# Recognition of a strand edge on HlyU by a minibinder

An isoleucine lay midway along a β-strand of the target, the transcriptional activator HlyU from Pseudomonadota. It presented two kinds of surface: a backbone able to form hydrogen bonds and a branched, nonpolar side chain.

Target sequence: MSLFSKLFGGASGRAKTPEAEPEEYKGFAIHPAPIEESGRWRVAARIEKQVDGEDKVHQLIRADTLDSRDAATEASVNKAKQMIDEQGERLFG

Starting sequence of the 67-residue binder: SNPDSYREEYRRQLREMSEYIRRQAREARGNPESLRKVRRLIAQKRIYVRIVREKPKQSVSLDYDPQ

In silico complex, binder last:
Amino acid sequence: MSLFSKLFGGASGRAKTPEAEPEEYKGFAIHPAPIEESGRWRVAARIEKQVDGEDKVHQLIRADTLDSRDAATEASVNKAKQMIDEQGERLFG
Amino acid sequence: SNPDSYREEYRRQLREMSEYIRRQAREARGNPESLRKVRRLIAQKRIYVRIVREKPKQSVSLDYDPQ
């Protein structure tokens, strides 16, 4: 079973991710989800918000990798916050 | 909101990303750090391909030019 499948298990699934608790930021829910790659961790997160009664989801996947899961988790949250500050709901397209 | 719109956008973005990766690979010839970056970009692209296939209703950040 791939890590990719766990990251996308159930479009509205949450709270059951094995890695980190979600963080709420300006009405968005940030689920850090770093991806292990050959001993390093890719910066990644799932960002969710209910907009006009619909659950919107954005997948943040970066080129960057870091040495530890904890560092990548922190970077993933920080990058998600930056994107929310810059784009708000435009993040969902 | 329209799933077909997401698929068209993903296809366009994937073509652009593939072209970017090819340019980076050409420019990286002989440089180990640059080749490592190219490998990270290829891995990032594979993740996007999986998202398009499995979750066509979600937007995806294509922040692949982070340097």

Every structure and every verdict on binding here came from calculation, and none from experiment.

That isoleucine was the target's Ile61. In the starting model, the binder's second helix lay across it, while a short binder strand paired with target Gln59. Each trial modified the best design so far, called the parent sequence.

## The first helix and the borders of the strand

Trial 1 changed binder Tyr6 to Phe, and the variant underperformed in silico. From the first helix, the tyrosine had hydrogen-bonded to the backbone of target Phe92. Without the hydroxyl, the binder could not be placed reliably, suggesting that this group helped position the starting design.

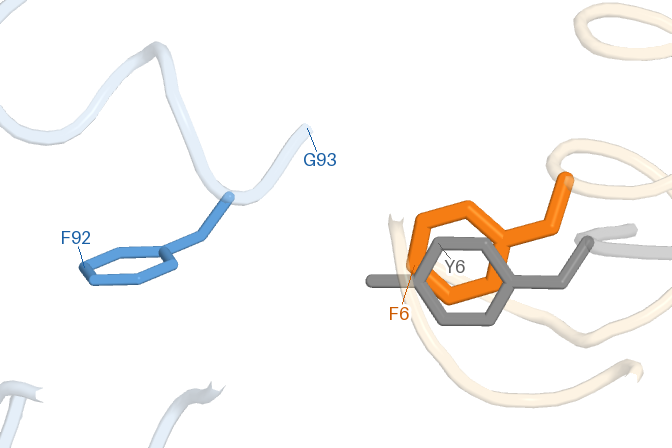
Binder Tyr6 to Phe near target Phe92 and Gly93, with the old side chain gray, the new one orange and target residues blue. Throughout, dashed lines are the polar contacts of just the one model drawn; the text goes by what most predictions agree on, which may be fewer bonds.

In trial 2, binder Leu62 to Val came out ahead in the prediction and was carried forward. The leucine had made no lasting target contact, and the valine only grazed target Ile61. Next door, however, binder Asp63 gained backbone hydrogen bonds with target Ile61 and Ala63, although the bond from binder Tyr6 was lost. Valine is β-branched and suits extended backbones, so it may have helped lengthen the strand pairing.

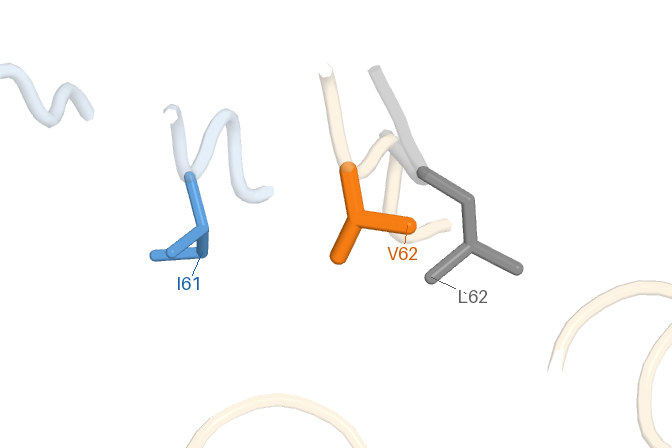
Binder Leu62 to Val beside target Ile61.

Trial 3, binder Lys55 to His, was favored by the calculation and joined the parent sequence. Neither residue engaged the target steadily from this loop before the strand, so the contacts left the gain unexplained.

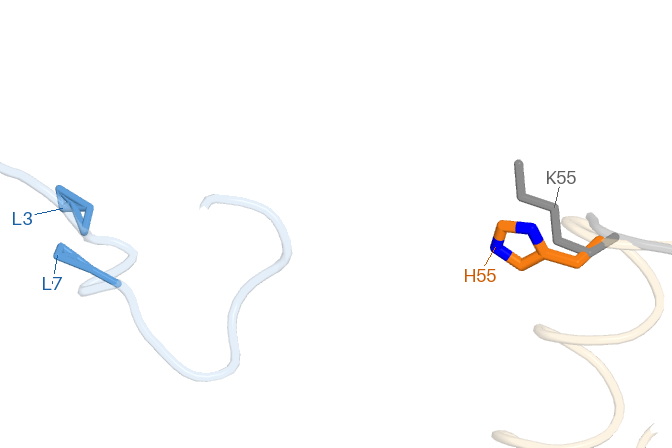
Binder Lys55 to His with target Leu3 and Leu7.

## Where the second helix and strand met the target

Trial 4 combined binder Ala43 to Trp, Ile51 to Phe, Ser59 to Met and Val62 to Phe, and came out far behind in the prediction. Binder Ile51 had rested on target Gln59 and Ile61, while binder Ser59 had hydrogen-bonded to target His58 and the Leu91 backbone. No dependable complex emerged. Every replacement was larger, making crowding a plausible cause.

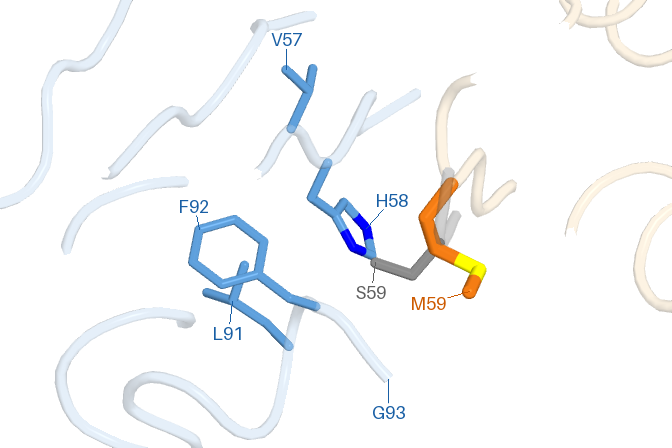
Binder Ser59 to Met among target Val57, His58, Leu91 and Phe92.

In trial 5, binder Gln44 to Tyr, Ser59 to Val, Ser61 to Gln and Pro66 to His were together predicted to be severely damaging. Binder Gln44 had reached the backbone of target Ile61, and binder Ser61 had bonded to target His58 from within the paired strand. Longer side chains may have fitted poorly there, but the variant's placement was too uncertain to tell.

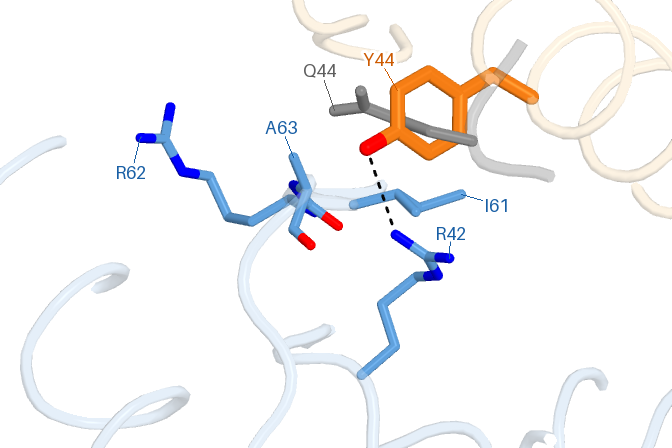
Binder Gln44 to Tyr near target Arg42, Ile61, Arg62 and Ala63.

Trial 6 introduced binder Arg40 to Glu, Leu41 to Phe, Ile47 to Ala and Ser61 to Ala. The calculation strongly disfavored the set and yielded no trustworthy arrangement. Binder Arg40 had contacted target Arg42, Ala63 and Thr65, and binder Ile47 had covered target Ile35, Arg42 and Ile61. The reversed charge, the reduced packing or the missing serine hydroxyl could each have contributed.

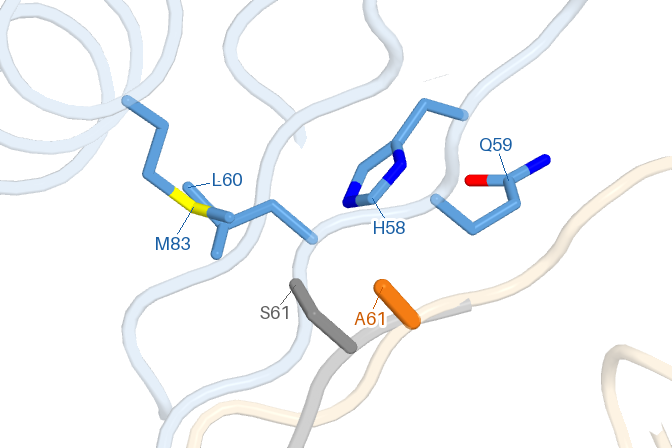
Binder Ser61 to Ala with target His58, Gln59, Leu60 and Met83.

Trial 7, with binder Arg40 to Leu, Ser61 to Ala, Val62 to Lys and Tyr64 to Trp, underperformed badly in silico. Its binding geometry was unresolved. Like trial 6, it removed the arginine near target Thr65 and the hydroxyl near target His58, which cast suspicion on those losses without isolating either.

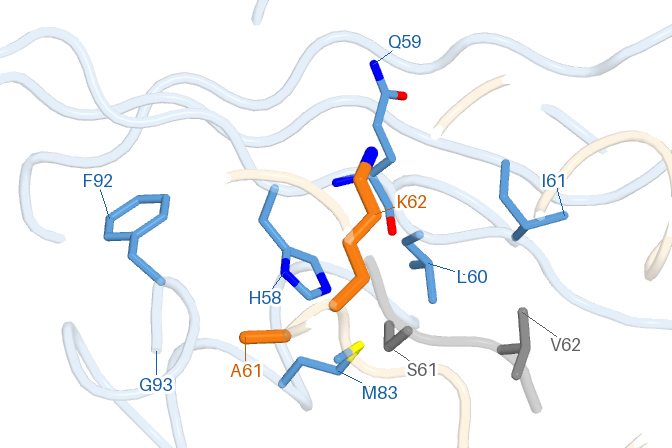
Binder Ser61 to Ala and Val62 to Lys, laid onto the earlier design's pose, near target His58, Gln59, Leu60 and Ile61.

Trial 8 paired binder Gln44 to Ala with Asp65 to Ser. It outperformed the parent sequence in silico and replaced it. The alanine gave up the hydrogen bond to target Ile61 and kept only light contacts, while the serine gained a backbone hydrogen bond to target Arg62. Binder Val62 settled against target Ile61, binder Tyr6 regained its bond and binder Ser59 added one to target Val57, though binder Arg40 and Ser61 lost some hydrogen bonding. A smaller helix residue may have let the strand seat better, but the mutations were not tested separately.

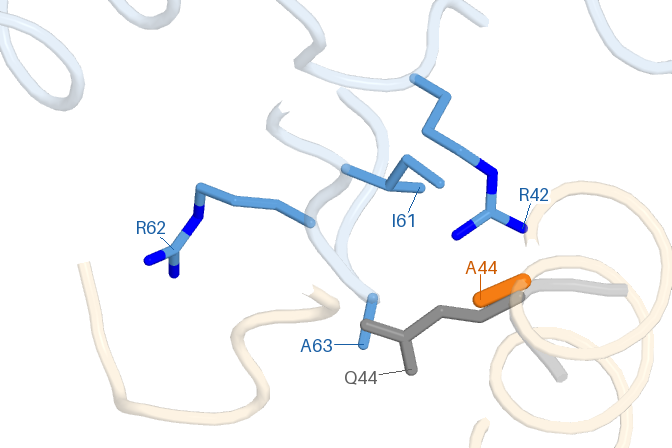
Binder Gln44 to Ala facing target Arg42, Ile61, Arg62 and Ala63.

In trial 9, binder Tyr6 to Trp, Arg50 to Lys, Val60 to Glu and Tyr64 to Phe were expected to reduce affinity sharply. Binder Val60 had packed against target Gln59, and a charged residue less suited to strands may have disturbed that contact. The Tyr6 hydroxyl also disappeared, and no credible model remained to distinguish the effects.

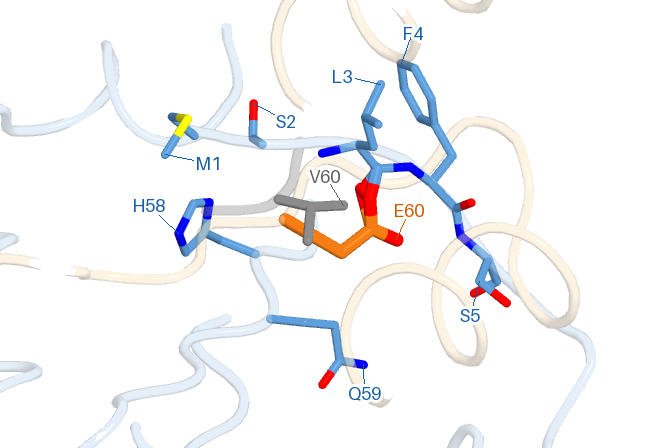
Binder Val60 to Glu near target His58, Gln59 and the target's N-terminal residues.

Trial 10 made binder Met17 to Leu, Ile47 to Ala, Ser59 to Val and Ser61 to Thr. The combination was predicted to be advantageous, and all four were retained. Binder Val59 lost the serine's bonds to target Val57, His58 and Leu91, but packed against His58 and Phe92 and stayed paired with target Gln59. Binder Thr61 preserved the hydrogen bond to target His58 and added packing against it. These β-branched residues plausibly supported the strand while covering nonpolar surface.

In the second helix, Ala47 made lighter contacts than the isoleucine had, and binder Tyr48 came to lie on target Ile61. Binder Leu17 stayed clear of the target, while binder Tyr6 lost its bond and Val62 its packing. Val59 and Ala47 had appeared in the disfavored sets of trials 5 and 6, a reminder that a combination's result need not apply to each member.

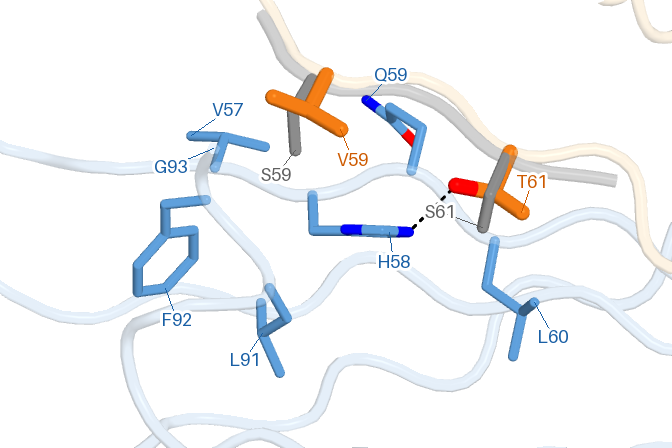
Binder Ser59 to Val and Ser61 to Thr beside target His58, Gln59, Leu91 and Phe92.

## The His58–Phe92 patch and the helix flanks

Trial 11, binder Glu54 to Ala with Val59 to Pro, came out behind in the prediction. Position 54 made no steady contact in either form, proline kept the valine's packing and backbone bond, and binder Ala44 gained contact with target Ala63. The contacts did not explain the decline, although proline's restricted backbone may have strained the strand.

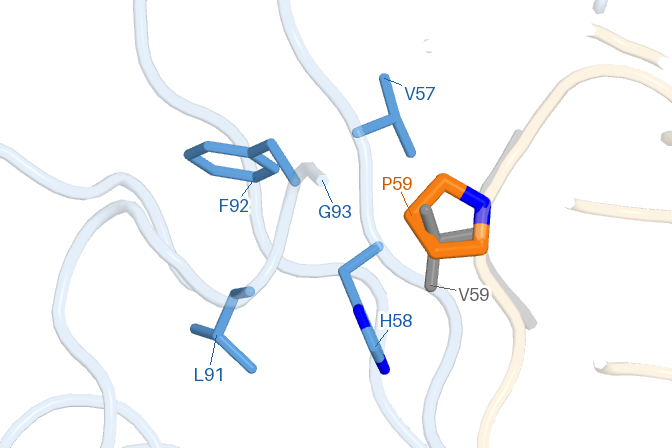
Binder Val59 to Pro near target Val57, His58 and Phe92.

In trial 12, binder Arg36 to Ala was predicted to be tolerated, with little change either way, and was not adopted. Neither side chain at this helix position held a target contact. Binder Arg40 lost its packing against target Thr65 at no evident cost.

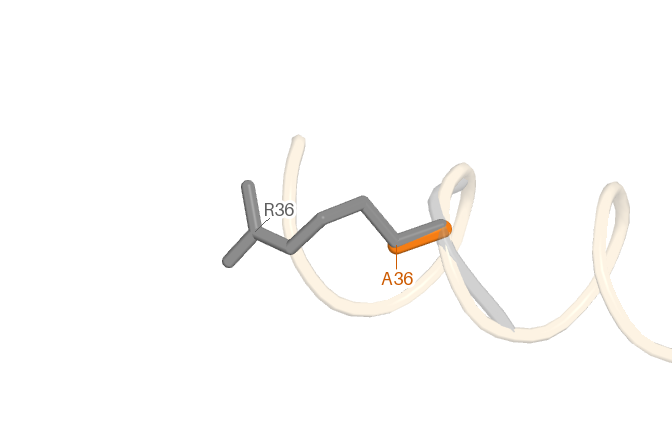
Binder Arg36 to Ala, with no target residue close enough to be drawn.

Trial 13 brought together binder Ala43 to Glu, Ile51 to Val, Val59 to Met and Asp63 to Gly, and was disfavored by the calculation. Positions 51 and 59 kept their partners. The glycine retained backbone pairing but lost the aspartate's salt bridges to target Arg62 and Lys79. The glutamate formed a salt bridge with target Arg42 but approached the like-charged target Glu37. These electrostatic costs may have outweighed new packing by binder Ala44 and His55.

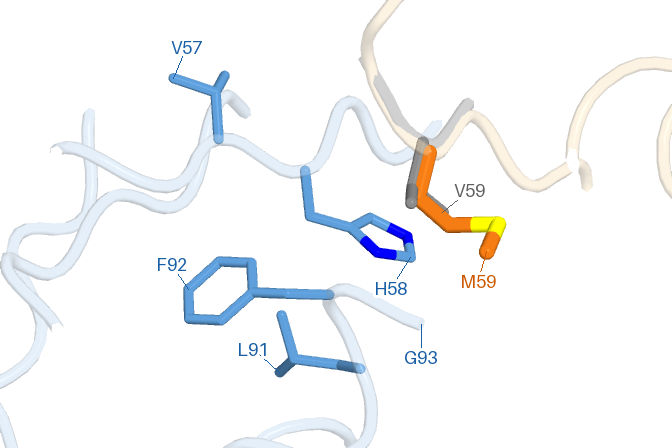
Binder Val59 to Met with target His58, Leu91 and Phe92.

Trial 14 changed binder Leu41 to Lys and Arg53 to Glu, and underperformed by a wide margin in silico. Position 41 still only brushed target Ala63, position 53 remained unengaged, and binder Val62 and Tyr64 even gained packing. Nothing in these contacts accounted for so large a drop.

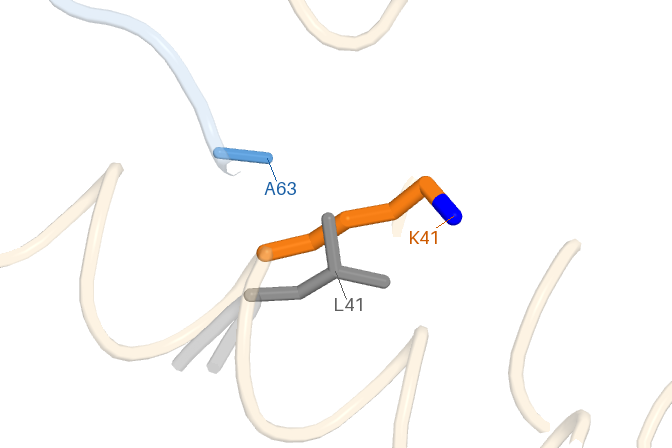
Binder Leu41 to Lys beside target Ala63.

## The helix face and the paired strand

In trial 15, binder Arg50 to Ile and Val60 to Met were expected to reduce affinity greatly. The arginine had skimmed target Ile35 and the valine had lain against target Gln59, whereas the variant had no well-defined position. As in trial 9, positions 50 and 60 changed together, so the loss of β-branching at 60 was only one possible cause.

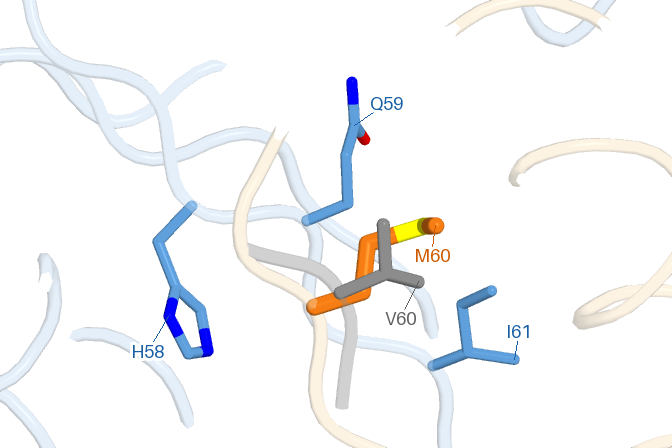
Binder Val60 to Met near target His58, Gln59 and Ile61.

Trial 16, binder Ala44 to Asp, was predicted to be highly damaging. The alanine had sat lightly against target Arg42, Ile61, Arg62 and Ala63, and the aspartate variant could not be modelled with confidence. Because the larger, neutral glutamine had once fitted here, size alone was an unlikely explanation. A partly buried carboxylate beside backbone carbonyls may have been too costly, despite the nearby arginines.

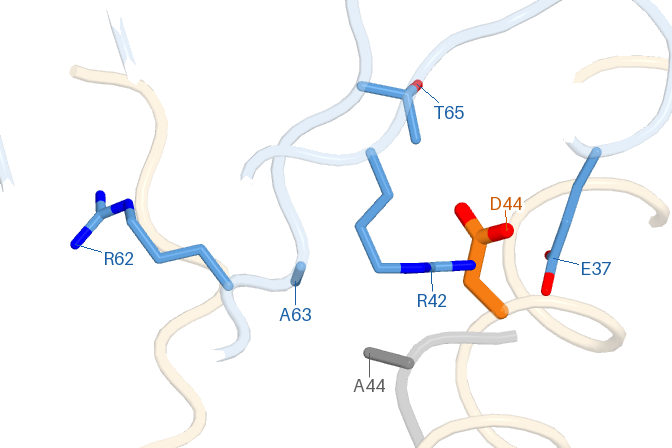
Binder Ala44 to Asp among target Glu37, Arg42, Arg62 and Ala63.

Trial 17 comprised binder Arg40 to Trp, Arg50 to Lys, Gln58 to Glu and Val62 to Phe, and fell far behind in the prediction. The tryptophan exchanged a backbone bond to target Arg42 for contacts with target Ala63, Asp64 and Thr65. The phenylalanine lay against target Ile61 and Ala63, the glutamate kept the glutamine's contacts, and the lysine lost a glancing touch on target Ile35. Contacts remained plentiful and offered no clear reason for the result.

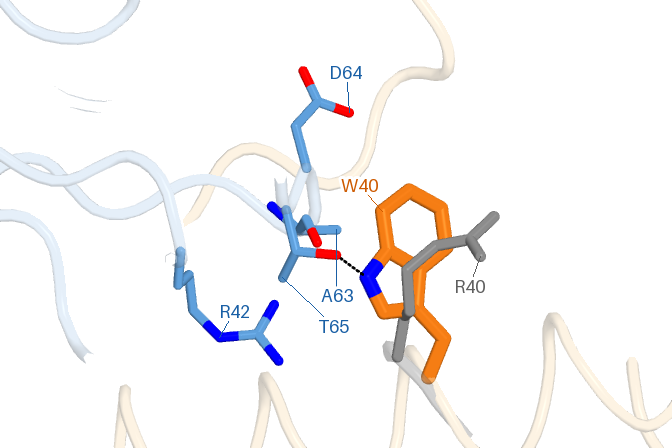
Binder Arg40 to Trp with target Arg42, Ala63, Asp64 and Thr65.

In trial 18, binder Arg53 to Trp, His55 to Tyr, Val59 to Glu and Pro66 to Trp were heavily disfavored by the calculation. No convincing complex was obtained. Of the replaced residues, only Val59 had been firmly engaged, so placing a charge against target Phe92 was a reasonable suspect, though the added aromatic groups could also have mattered.

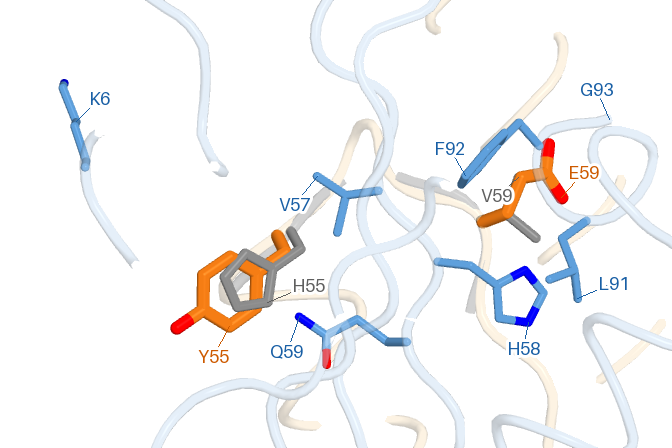
Binder Val59 to Glu and His55 to Tyr near target Lys6, His58, Gln59 and Phe92.

## The interface as a whole

The best design was that of trial 10, which far outperformed the start in silico. It carried Met17 to Leu, Gln44 to Ala, Ile47 to Ala, Lys55 to His, Ser59 to Val, Ser61 to Thr, Leu62 to Val and Asp65 to Ser.

Final binder sequence: SNPDSYREEYRRQLRELSEYIRRQAREARGNPESLRKVRRLIAAKRAYVRIVREHPKQVVTVDYSPQ

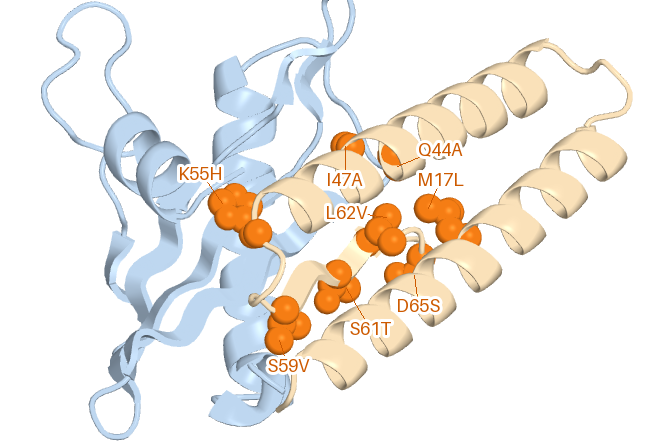
The final complex, with the target pale blue, the binder pale orange and side chains that differ from the start as orange spheres.

The predictions favored a binder strand paired along the target from Gln59 to Ala63, with β-branched residues at binder positions 59 to 62. Valine at 59 covered target His58 and Phe92, valine at 60 met target Gln59, and threonine at 61 offered target His58 both a hydroxyl and packing. Only valine at 62 was tested alone. Beyond these, aspartate at binder position 63 matched the positive charges of target Arg62 and Lys79.

On the binder's second helix, the favored design kept arginine at 40, a small neutral residue at 44, and Tyr48 and Ile51 over target Ile61. The clearest single choice to avoid was aspartate at 44. With less certainty, since the mutations came in groups, the predictions also argued against glutamate at 59 or 60, proline at 59, losing the hydroxyl at 61 or the carboxylate at 63, and adding several bulky side chains to the interface at once.